Scientist: The target is a DUF4440 domain-containing protein from the Telluria group, with this sequence: MDVQANVNVVKQCYDAFQKGDIASLKSYFDEDISWELPAVPGVDFTGRRHGSARVMEFFEKMGAAQEVNVFEPMEFIAQGSRVVVLGHYAFTVRATGKQFASDWAHIFTVRDGKVTALREFFDTHVAEAAYR

The starting binder is this nanobody: EVQLVESGGGVVQPGGSLRLSCAASGFDFGNYNMYWYRQAAGIERELIASIGFLGFADYVDSVKGRFTISRDNSENTMYLQMNSLRAEDTGLYYCAARLWFGGKPGDRNLYWGQGTLVTVSS

Backbone model:
């Protein structure tokens, strides 16, 4: 698989996300996608999900719970089917009015032009504190 | 040009029902979360119900069990079914739309309708 093609798929996912284009975003996901965030107590959309329908539910829940203040993918590192993106985001939690910010990493697996896996790492402490 | 047009307001007796509609145009409706707000005289607008792009609904406690929000993406329309109406439900009802999430960081495109009046006469 062409490494640059895999990076382009991930960049297209971010473009669709930033435009709020849910149909295009879903179109990049494999039907059996694995989707993993660290579990944050009290935040029901974190943790693991399987399948593109369940990932779309993640996006609905996250969008309902948090307002984006900053979302910046910054550095792309790719080898084979893996694309790792380092970035930064900041959110306001709608229910509490509290803000949090974190550097993050996204580890994508891309096969045949589709994202088959995402694993995210972020500062769960600051996120949990904002939800309380 | 973005437009949200509410309809279905009117005068109704306590215990009665009304169905509000919000017809949307000028944006890709399926990418937007939709909201009903209400405003009683002398009070700030309050969010009363929301519905996500997948149809997941949420309500404030004062309307839960009495009001049902729904959407029909093929008709670009959101609805609010209001049952068991009370005098305190009287007010101007606004629909609102916001891109579900995403957008540019700091983008706060909350679009508003002009409102439809609901009067519950006691």
């Amino acid at each position: 698989m062409d490494v640059q093609a895999n990076v382009n798929v991930v960049k297209q996912c971010y473009d669709a996300f930033q435009k709020g284009d849910i149909a295009s975003l879903k179109s990049y996901f494999d039907e059996d996608i694995s989707w993993e965030l660290p579990a944050v107590p009290g935040v029901d959309f974190t943790g693991r999900r399987h399948g593109s329908a369940r990932v779309m539910e993640f996006f609905e829940k996250m969008g309902a719970a948090q307002e984006v203040n900053v979302f910046e993918p910054m550095e792309f590192i790719a080898q084979g089917s893996r694309v790792v993106v380092l970035g930064h985001y900041a959110f306001t939690v709608r229910a509490t009015g509290k803000q949090f910010a974190s550097d993050w990493a996204h580890i994508f697996t891309v096969r045949d032009g589709k994202v088959t896996a995402l694993r995210e790492f972020f500062d769960t402490h600051v996120a949990e504190a904002a939800y309380r | 040009e973005v437009q949200l047009v509410e309809s279905g307001g009117g005068v109704v007796q306590p215990g009665g029902s009304l169905r509000l509609s919000c017809a949307a145009s000028g944006f890709d409706f399926g990418n937007y979360n939709m909201y009903w707000y209400r405003q009683a005289a002398g009070i700030e607008r309050e969010l009363i119900a929301s519905i996500g792009f997948l149809g997941f609904a949420d309500y404030v406690d004062s309307v839960k069990g009495r009001f049902t929000i729904s959407r029909d993406n093929s008709e670009n329309t959101m609805y609010l079914q209001m049952n068991s109406l009370r005098a305190e439900d009287t007010g101007l009802y606004y629909c609102a739309a916001r891109l579900w999430f995403g957008g540019k960081p700091g983008d706060r495109n909350l679009y508003w309708g002009q409102g439809t009046l609901v009067t519950v006469s006691s």

Where do they meet?

Colleague: Mainly on the target's helices, around F17 to I22 and M56 to M62. Binder F53 and L54 in CDR2 lie against target E60, while W100 and F101 in CDR3 cover a largely nonpolar patch around target F17. Numbering is sequential along each chain, not by an antibody scheme. All the complexes are models, and every binding outcome is a prediction drawn from them, not a measurement.

Scientist: Call the best design so far the reference. What happens when the starting binder takes G to S at position 52, F to E at 101 and G to P at 102?

Colleague: That trial is computed to be unfavorable. Binder F101 rests against target F17, M62, V68 and F91, where a charged glutamate probably fits poorly. The two glycines only graze the target, though replacing them could restrict their loops. The variant has no reliable pose, and no single swap can be blamed.

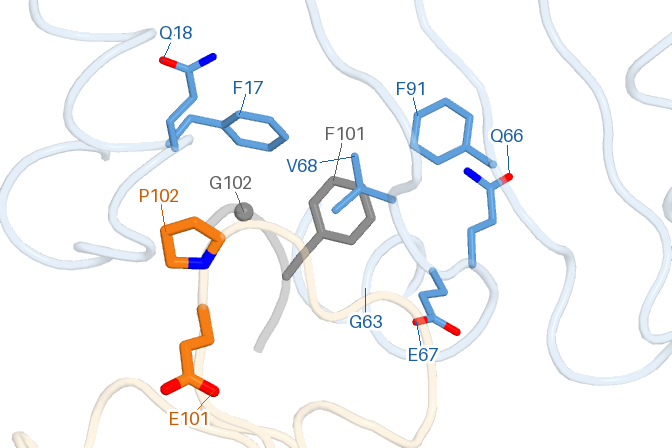
F to E at 101 and G to P at 102, overlaid near target F17, V68 and F91, with old side chains gray, new ones orange and target residues blue. Only one of the repeated predictions is pictured each time, with dashes for its possible hydrogen bonds; the description keeps to bonds found in a majority of the models.

Scientist: What about W to Y at position 100, F to Y at 101 and R to G at 108?

Colleague: The combination is computed to be unfavorable. Binder W100 spans target F17, G20, I22 and F59 and hydrogen-bonds to the G20 backbone, whereas binder R108 makes little contact. The new arrangement is uncertain, but tyrosine would shrink the ring at 100 and add a hydroxyl to nonpolar surroundings at 101.

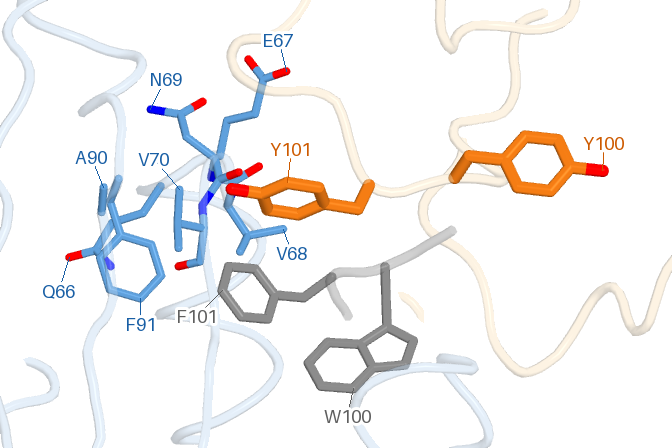
W to Y at 100 and F to Y at 101, overlaid near target V68 and F91.

Scientist: And F to Q at position 56, R to D at 98 and P to V at 105?

Colleague: Together they are computed to be unfavorable. Binder R98 sits near target R94, so reversing its charge might relieve repulsion. But the binder also gives up the F56 ring against target E60, and a proline that may shape CDR3. Without a dependable pose, the cause stays open.

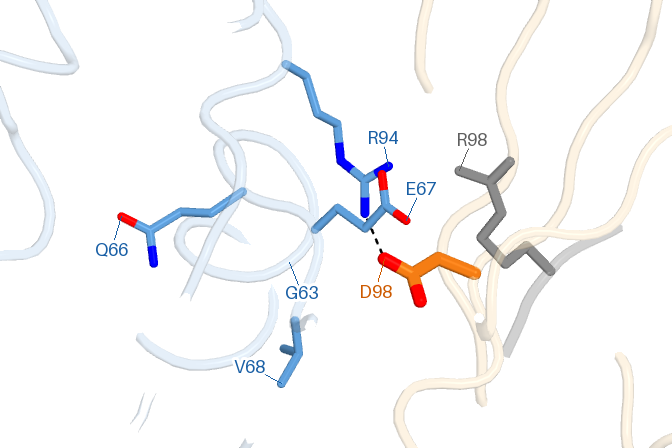
R to D at 98, with target E67, V68 and R94.

Scientist: How does L to F at position 54 fare?

Colleague: It is computed to be unfavorable. Binder L54 fits against target M56, E57 and E60, and its backbone hydrogen-bonds to E60. The variant cannot be placed with confidence. Both side chains are hydrophobic, so shape may be what matters on this helix.

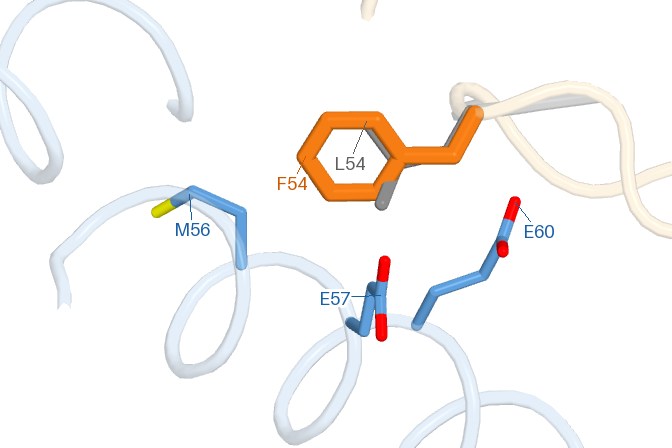
L to F at 54, overlaid beside target M56, E57 and E60.

Scientist: What does G to M at position 102 do?

Colleague: This swap is also computed to be unfavorable. Binder G102 brushes target F17, Q18 and V68. A long methionine might crowd that spot or alter the loop, though there is no trustworthy pose to show it.

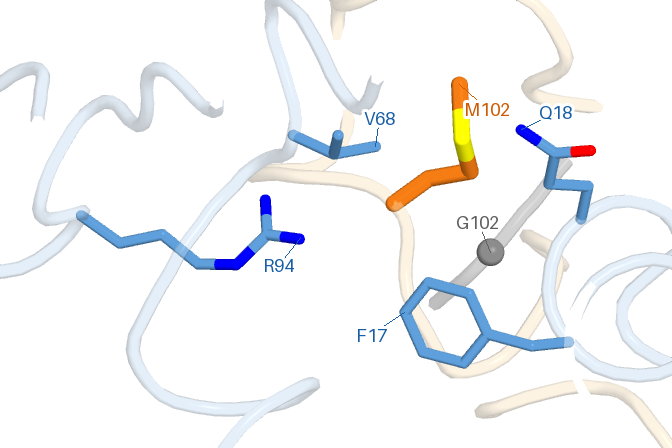
G to M at 102, overlaid near target F17, Q18 and V68.

Scientist: And N to F at position 33?

Colleague: That is computed to be strongly favorable, and it becomes the reference. Binder N33, in CDR1, has no lasting contact, whereas F33 lies on target E60, G63 and A64. Glycine and alanine leave a low stretch of helix surface that a flat ring can plausibly cover. Binder W100 also gains contact with target M62.

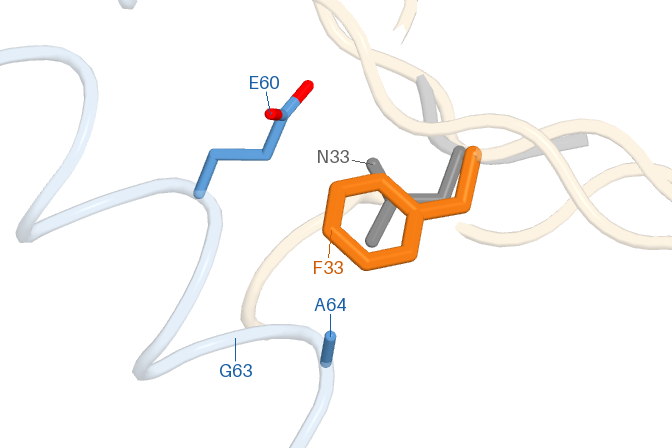
N to F at 33, with target E60, G63 and A64.

Scientist: With F33 kept, what about N to S at position 31, L to P at 99 and G to P at 103?

Colleague: The set is computed to be strongly unfavorable. Binder N31 hydrogen-bonds to the backbones of target G20 and I22, but the shorter serine reaches only G20. P99 loses leucine's light touch on target K19 and G20, and P103 adds only a faint contact with target V68. Binder W100 also loses target M62 and G63, perhaps because the prolines reshape CDR3.

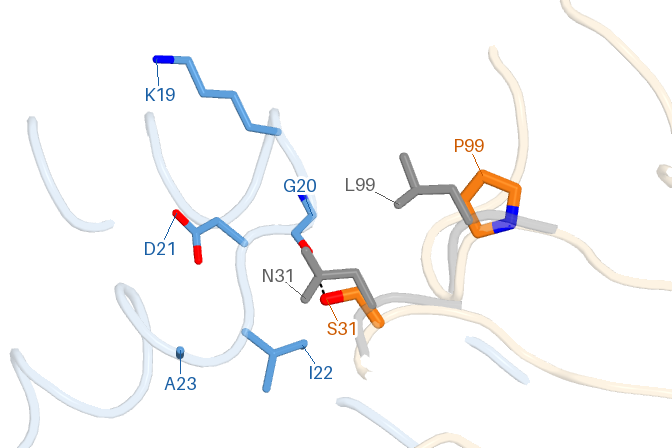
N to S at 31 and L to P at 99, with target K19, G20 and I22.

Scientist: How about F to L at position 53 with F to N at 56?

Colleague: This pair is computed to be strongly unfavorable. Binder F53 covers target I22, F59 and E60, and binder F56 leans on target E57 and E60. Removing both rings probably costs packing surface, although the variant's placement is unresolved.

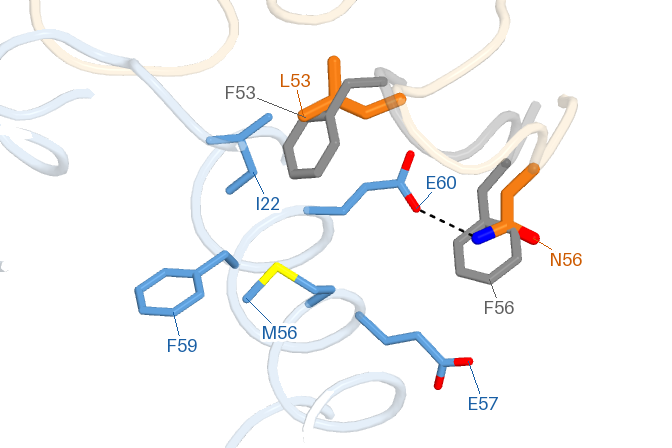
F to L at 53 and F to N at 56, with target I22, E57, F59 and E60.

Scientist: What comes of L to E at position 99?

Colleague: Even alone, it is computed to be strongly unfavorable. Binder L99 only skims target K19 and G20, and the variant has no clear pose, so contacts do not explain so large an effect. A nearby lysine is evidently no guarantee that an acid will help.

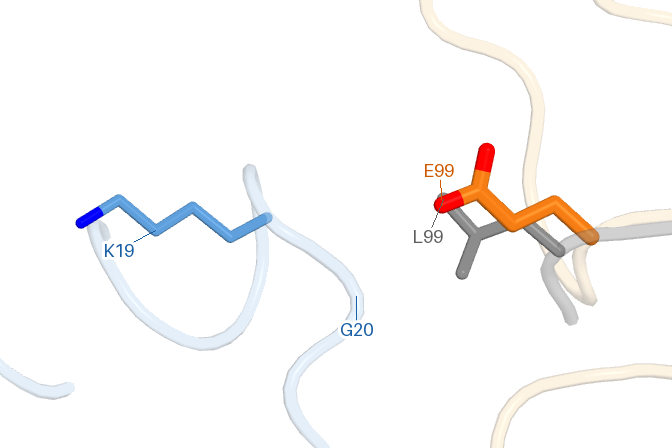
L to E at 99, with target K19 and G20.

Scientist: And L to R at position 54 with F to K at 56?

Colleague: Those swaps are computed to be strongly unfavorable. Both binder positions face target E57 and E60, so positive charges look complementary, yet no convincing complex emerges. Exposed salt bridges may not repay the lost packing, including leucine's contact with target M56.

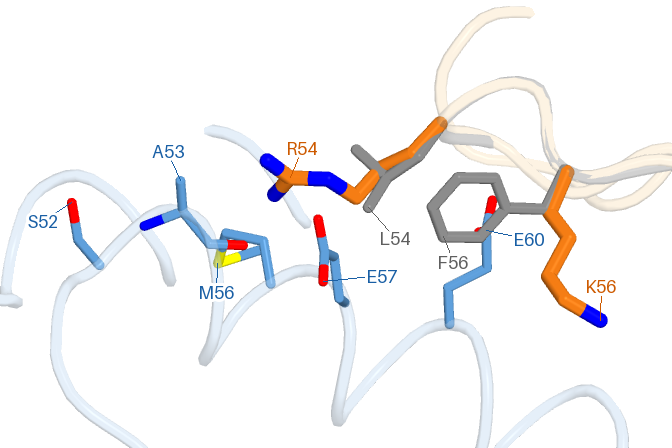
L to R at 54 and F to K at 56, overlaid near target M56, E57 and E60.

Scientist: What about F to V at position 53, L to R at 54 and G to Q at 103?

Colleague: Again the result is computed to be strongly unfavorable. Binder G103 has no stable contact in this reference, while F53 and L54 together cover the helix around target E60. A smaller valine and a charged arginine likely weaken that cover, but the new contacts cannot be read reliably.

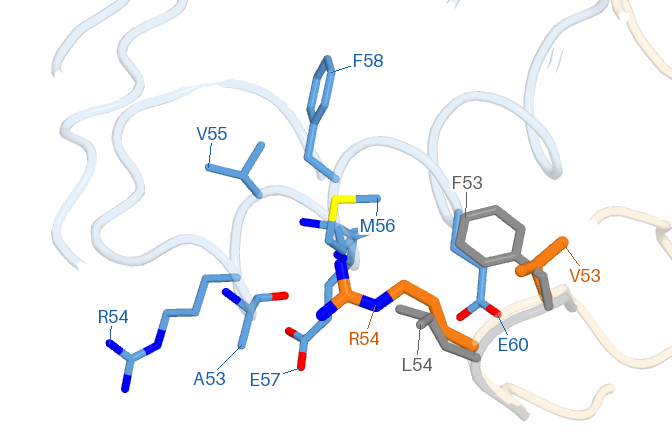
F to V at 53 and L to R at 54, overlaid near target M56, E57 and E60.

Scientist: How do F to S at position 56 and R to K at 108 fare?

Colleague: They are computed to be favorable, and both join the reference. Binder S56 trades the ring's packing on target E57 and E60 for a hydrogen bond to E60, a natural partner for a hydroxyl. Neither residue at 108 holds a steady contact here, and binder F101 picks up target K19. The hydrogen bond may help, but neither swap is tested alone.

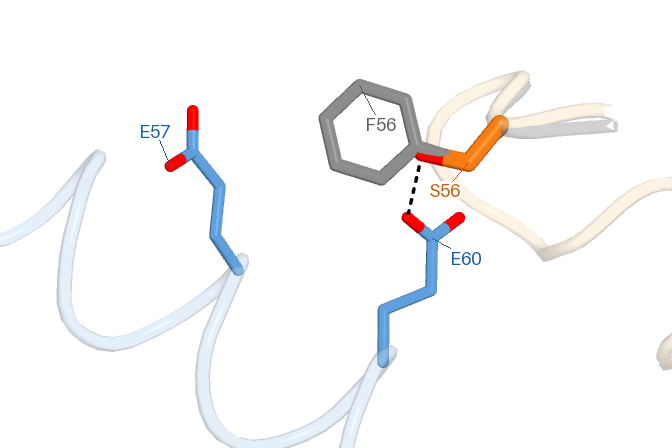
F to S at 56, with target E57 and E60.

Scientist: And F to L at position 33?

Colleague: Leucine there is computed to be unfavorable. It only grazes target G63 and A64, where the ring covers both and reaches E60. Other contacts shift: target M62, for example, passes from binder W100 to F101. Being hydrophobic seems insufficient at 33 without the ring's breadth.

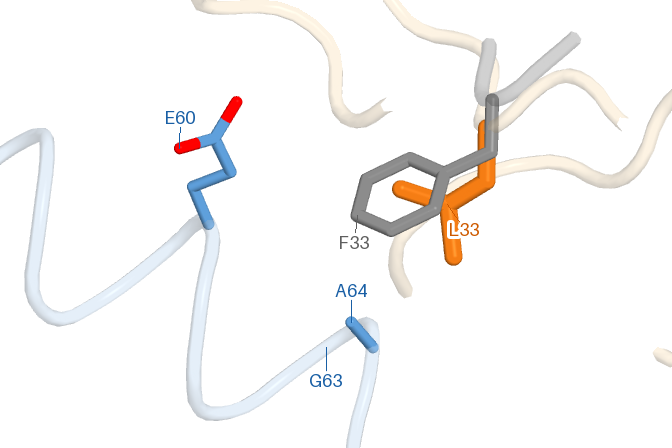
F to L at 33, with target E60, G63 and A64.

Scientist: What about S to H at position 56, G to T at 102 and P to N at 105?

Colleague: This trial is computed to be favorable, so all three carry forward. Binder H56 rests against target E60 in place of serine's hydrogen bond. T102 bonds to the backbone of target Q18, replacing glycine's backbone bond to target R94, while position 105 has no steady contact before or after. Binder F101 settles onto target F17, M62 and F91, although binder G55 and W100 lose some contacts. A short polar threonine may fit where methionine seems not to, but the credit belongs to the group.

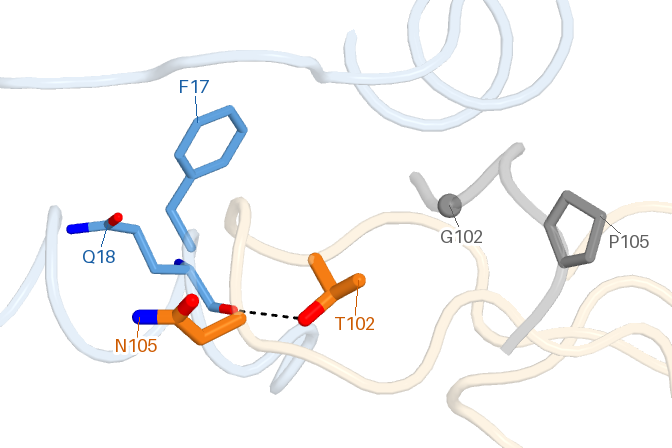
G to T at 102 and P to N at 105, with the old binder overlaid on the new pose near target F17 and Q18.

Scientist: What happens with F to E at position 53 and L to Y at 54?

Colleague: That pairing is computed to be strongly unfavorable. It would put an acid beside target I22, F59 and the like-charged E60, and a bulky ring against target M56. Either could disrupt the fit, and no firm pose is available to tell them apart.

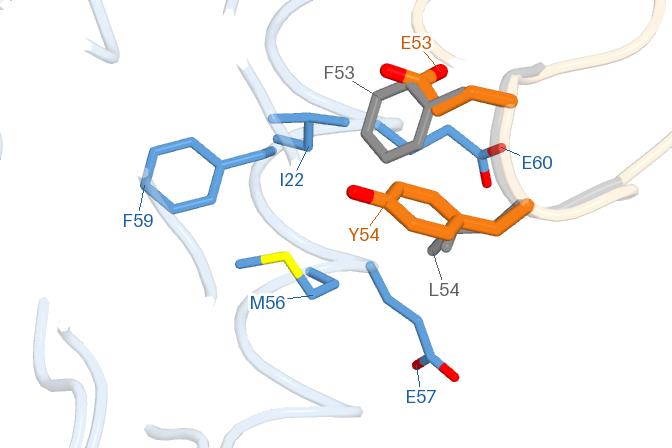
F to E at 53 and L to Y at 54, overlaid near target I22, M56, F59 and E60.

Scientist: And L to G at position 99 with T to S at 102?

Colleague: These are computed to be unfavorable. Glycine loses leucine's packing on target G20. Serine, despite its hydroxyl, loses threonine's bond to the target Q18 backbone, perhaps because the missing methyl helps orient it. Binder F101 and K104 gain contacts with Q18, apparently without making up the difference.

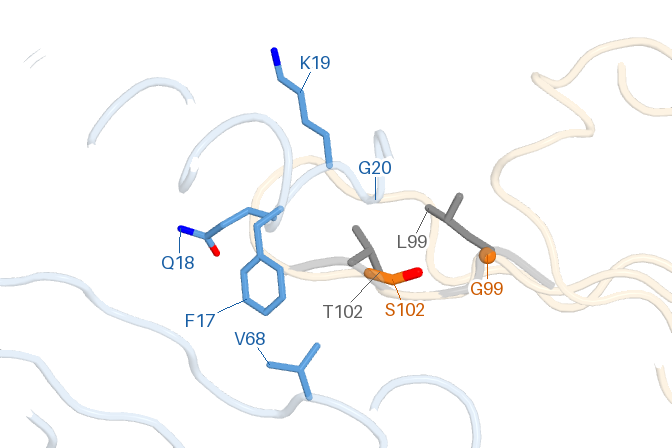
L to G at 99 and T to S at 102, with target Q18, G20 and V68.

Scientist: How about F to R at position 53 and F to I at 101?

Colleague: The outcome is computed to be strongly unfavorable. The binder loses one ring against target I22 and F59 and another against target F17, M62, V68 and F91. The resulting pose is uncertain, but arginine's charge and isoleucine's shorter reach could both suit these patches poorly.

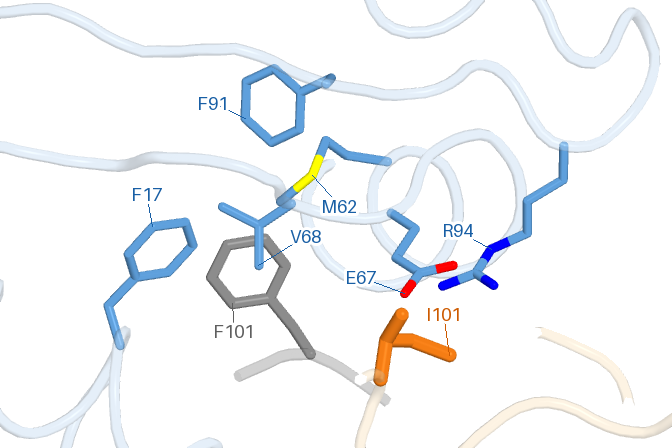
F to I at 101, overlaid near target F17, M62, V68 and F91.

Scientist: What do G to M at position 30 and F to Q at 101 do?

Colleague: They are computed to be unfavorable. Binder M30 packs against target I22, which glycine hardly reaches. Q101 keeps target F17 and V68 and bonds to the F17 backbone, but loses M62 and F91. Binder T102 and K108 also lose hydrogen bonds to the backbones of target Q18 and V68, respectively. Those losses plausibly outweigh the gains.

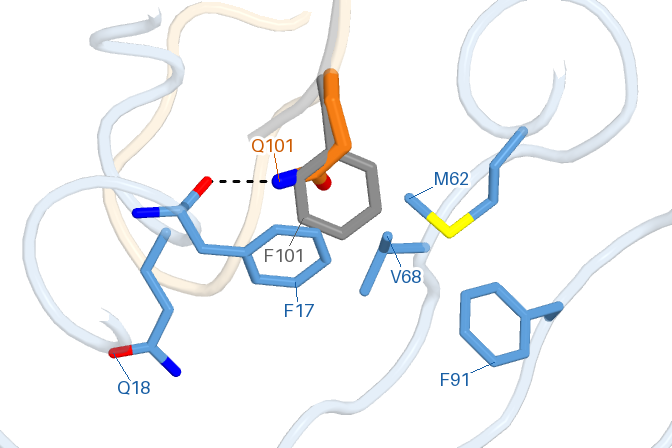
F to Q at 101, with target F17, M62, V68 and F91.

Scientist: Which design ranks highest overall?

Colleague: The one carrying F33, H56, T102, N105 and K108. It is computed to be strongly favorable relative to the start, with a confidently predicted interface. Its sequence is: EVQLVESGGGVVQPGGSLRLSCAASGFDFGNYFMYWYRQAAGIERELIASIGFLGHADYVDSVKGRFTISRDNSENTMYLQMNSLRAEDTGLYYCAARLWFTGKNGDKNLYWGQGTLVTVSS

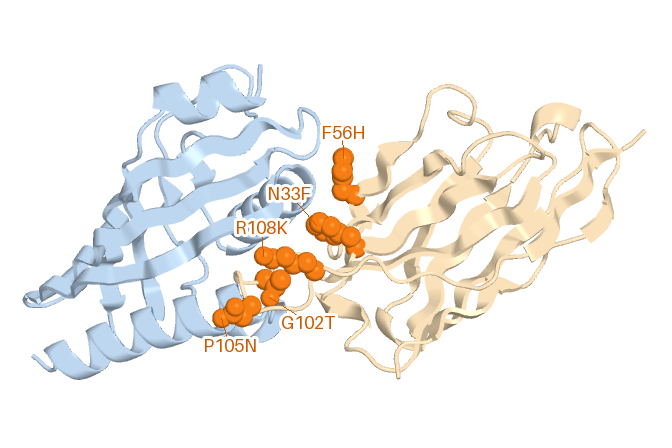
The final complex, with the target pale blue, the binder pale orange and side chains that differ from the start as orange spheres.

Scientist: So what does this target want from a binder?

Colleague: The predictions favor broad aromatic packing: binder F33 over target G63 and A64, F53 and W100 around target I22 and F59, and F101 among target F17, M62, V68 and F91. Of these, only the ring at 33 is tested by single swaps. They also favor leucine at 54, against target M56, and at 99, beside target G20.

Around that core, they favor polar groups that reach the target's backbone: binder N31 to target G20 and I22, T102 and G103 to target Q18, and K108 to target V68. Binder K104 adds a salt bridge with target E72, and position 56 accommodates serine or histidine beside target E60.

They disfavor phenylalanine at 54, methionine at 102 and glutamate at 99, along with combinations that replace the core rings, put prolines into the contacting stretch of CDR3, or trade packing for charge just because an opposite charge lies nearby.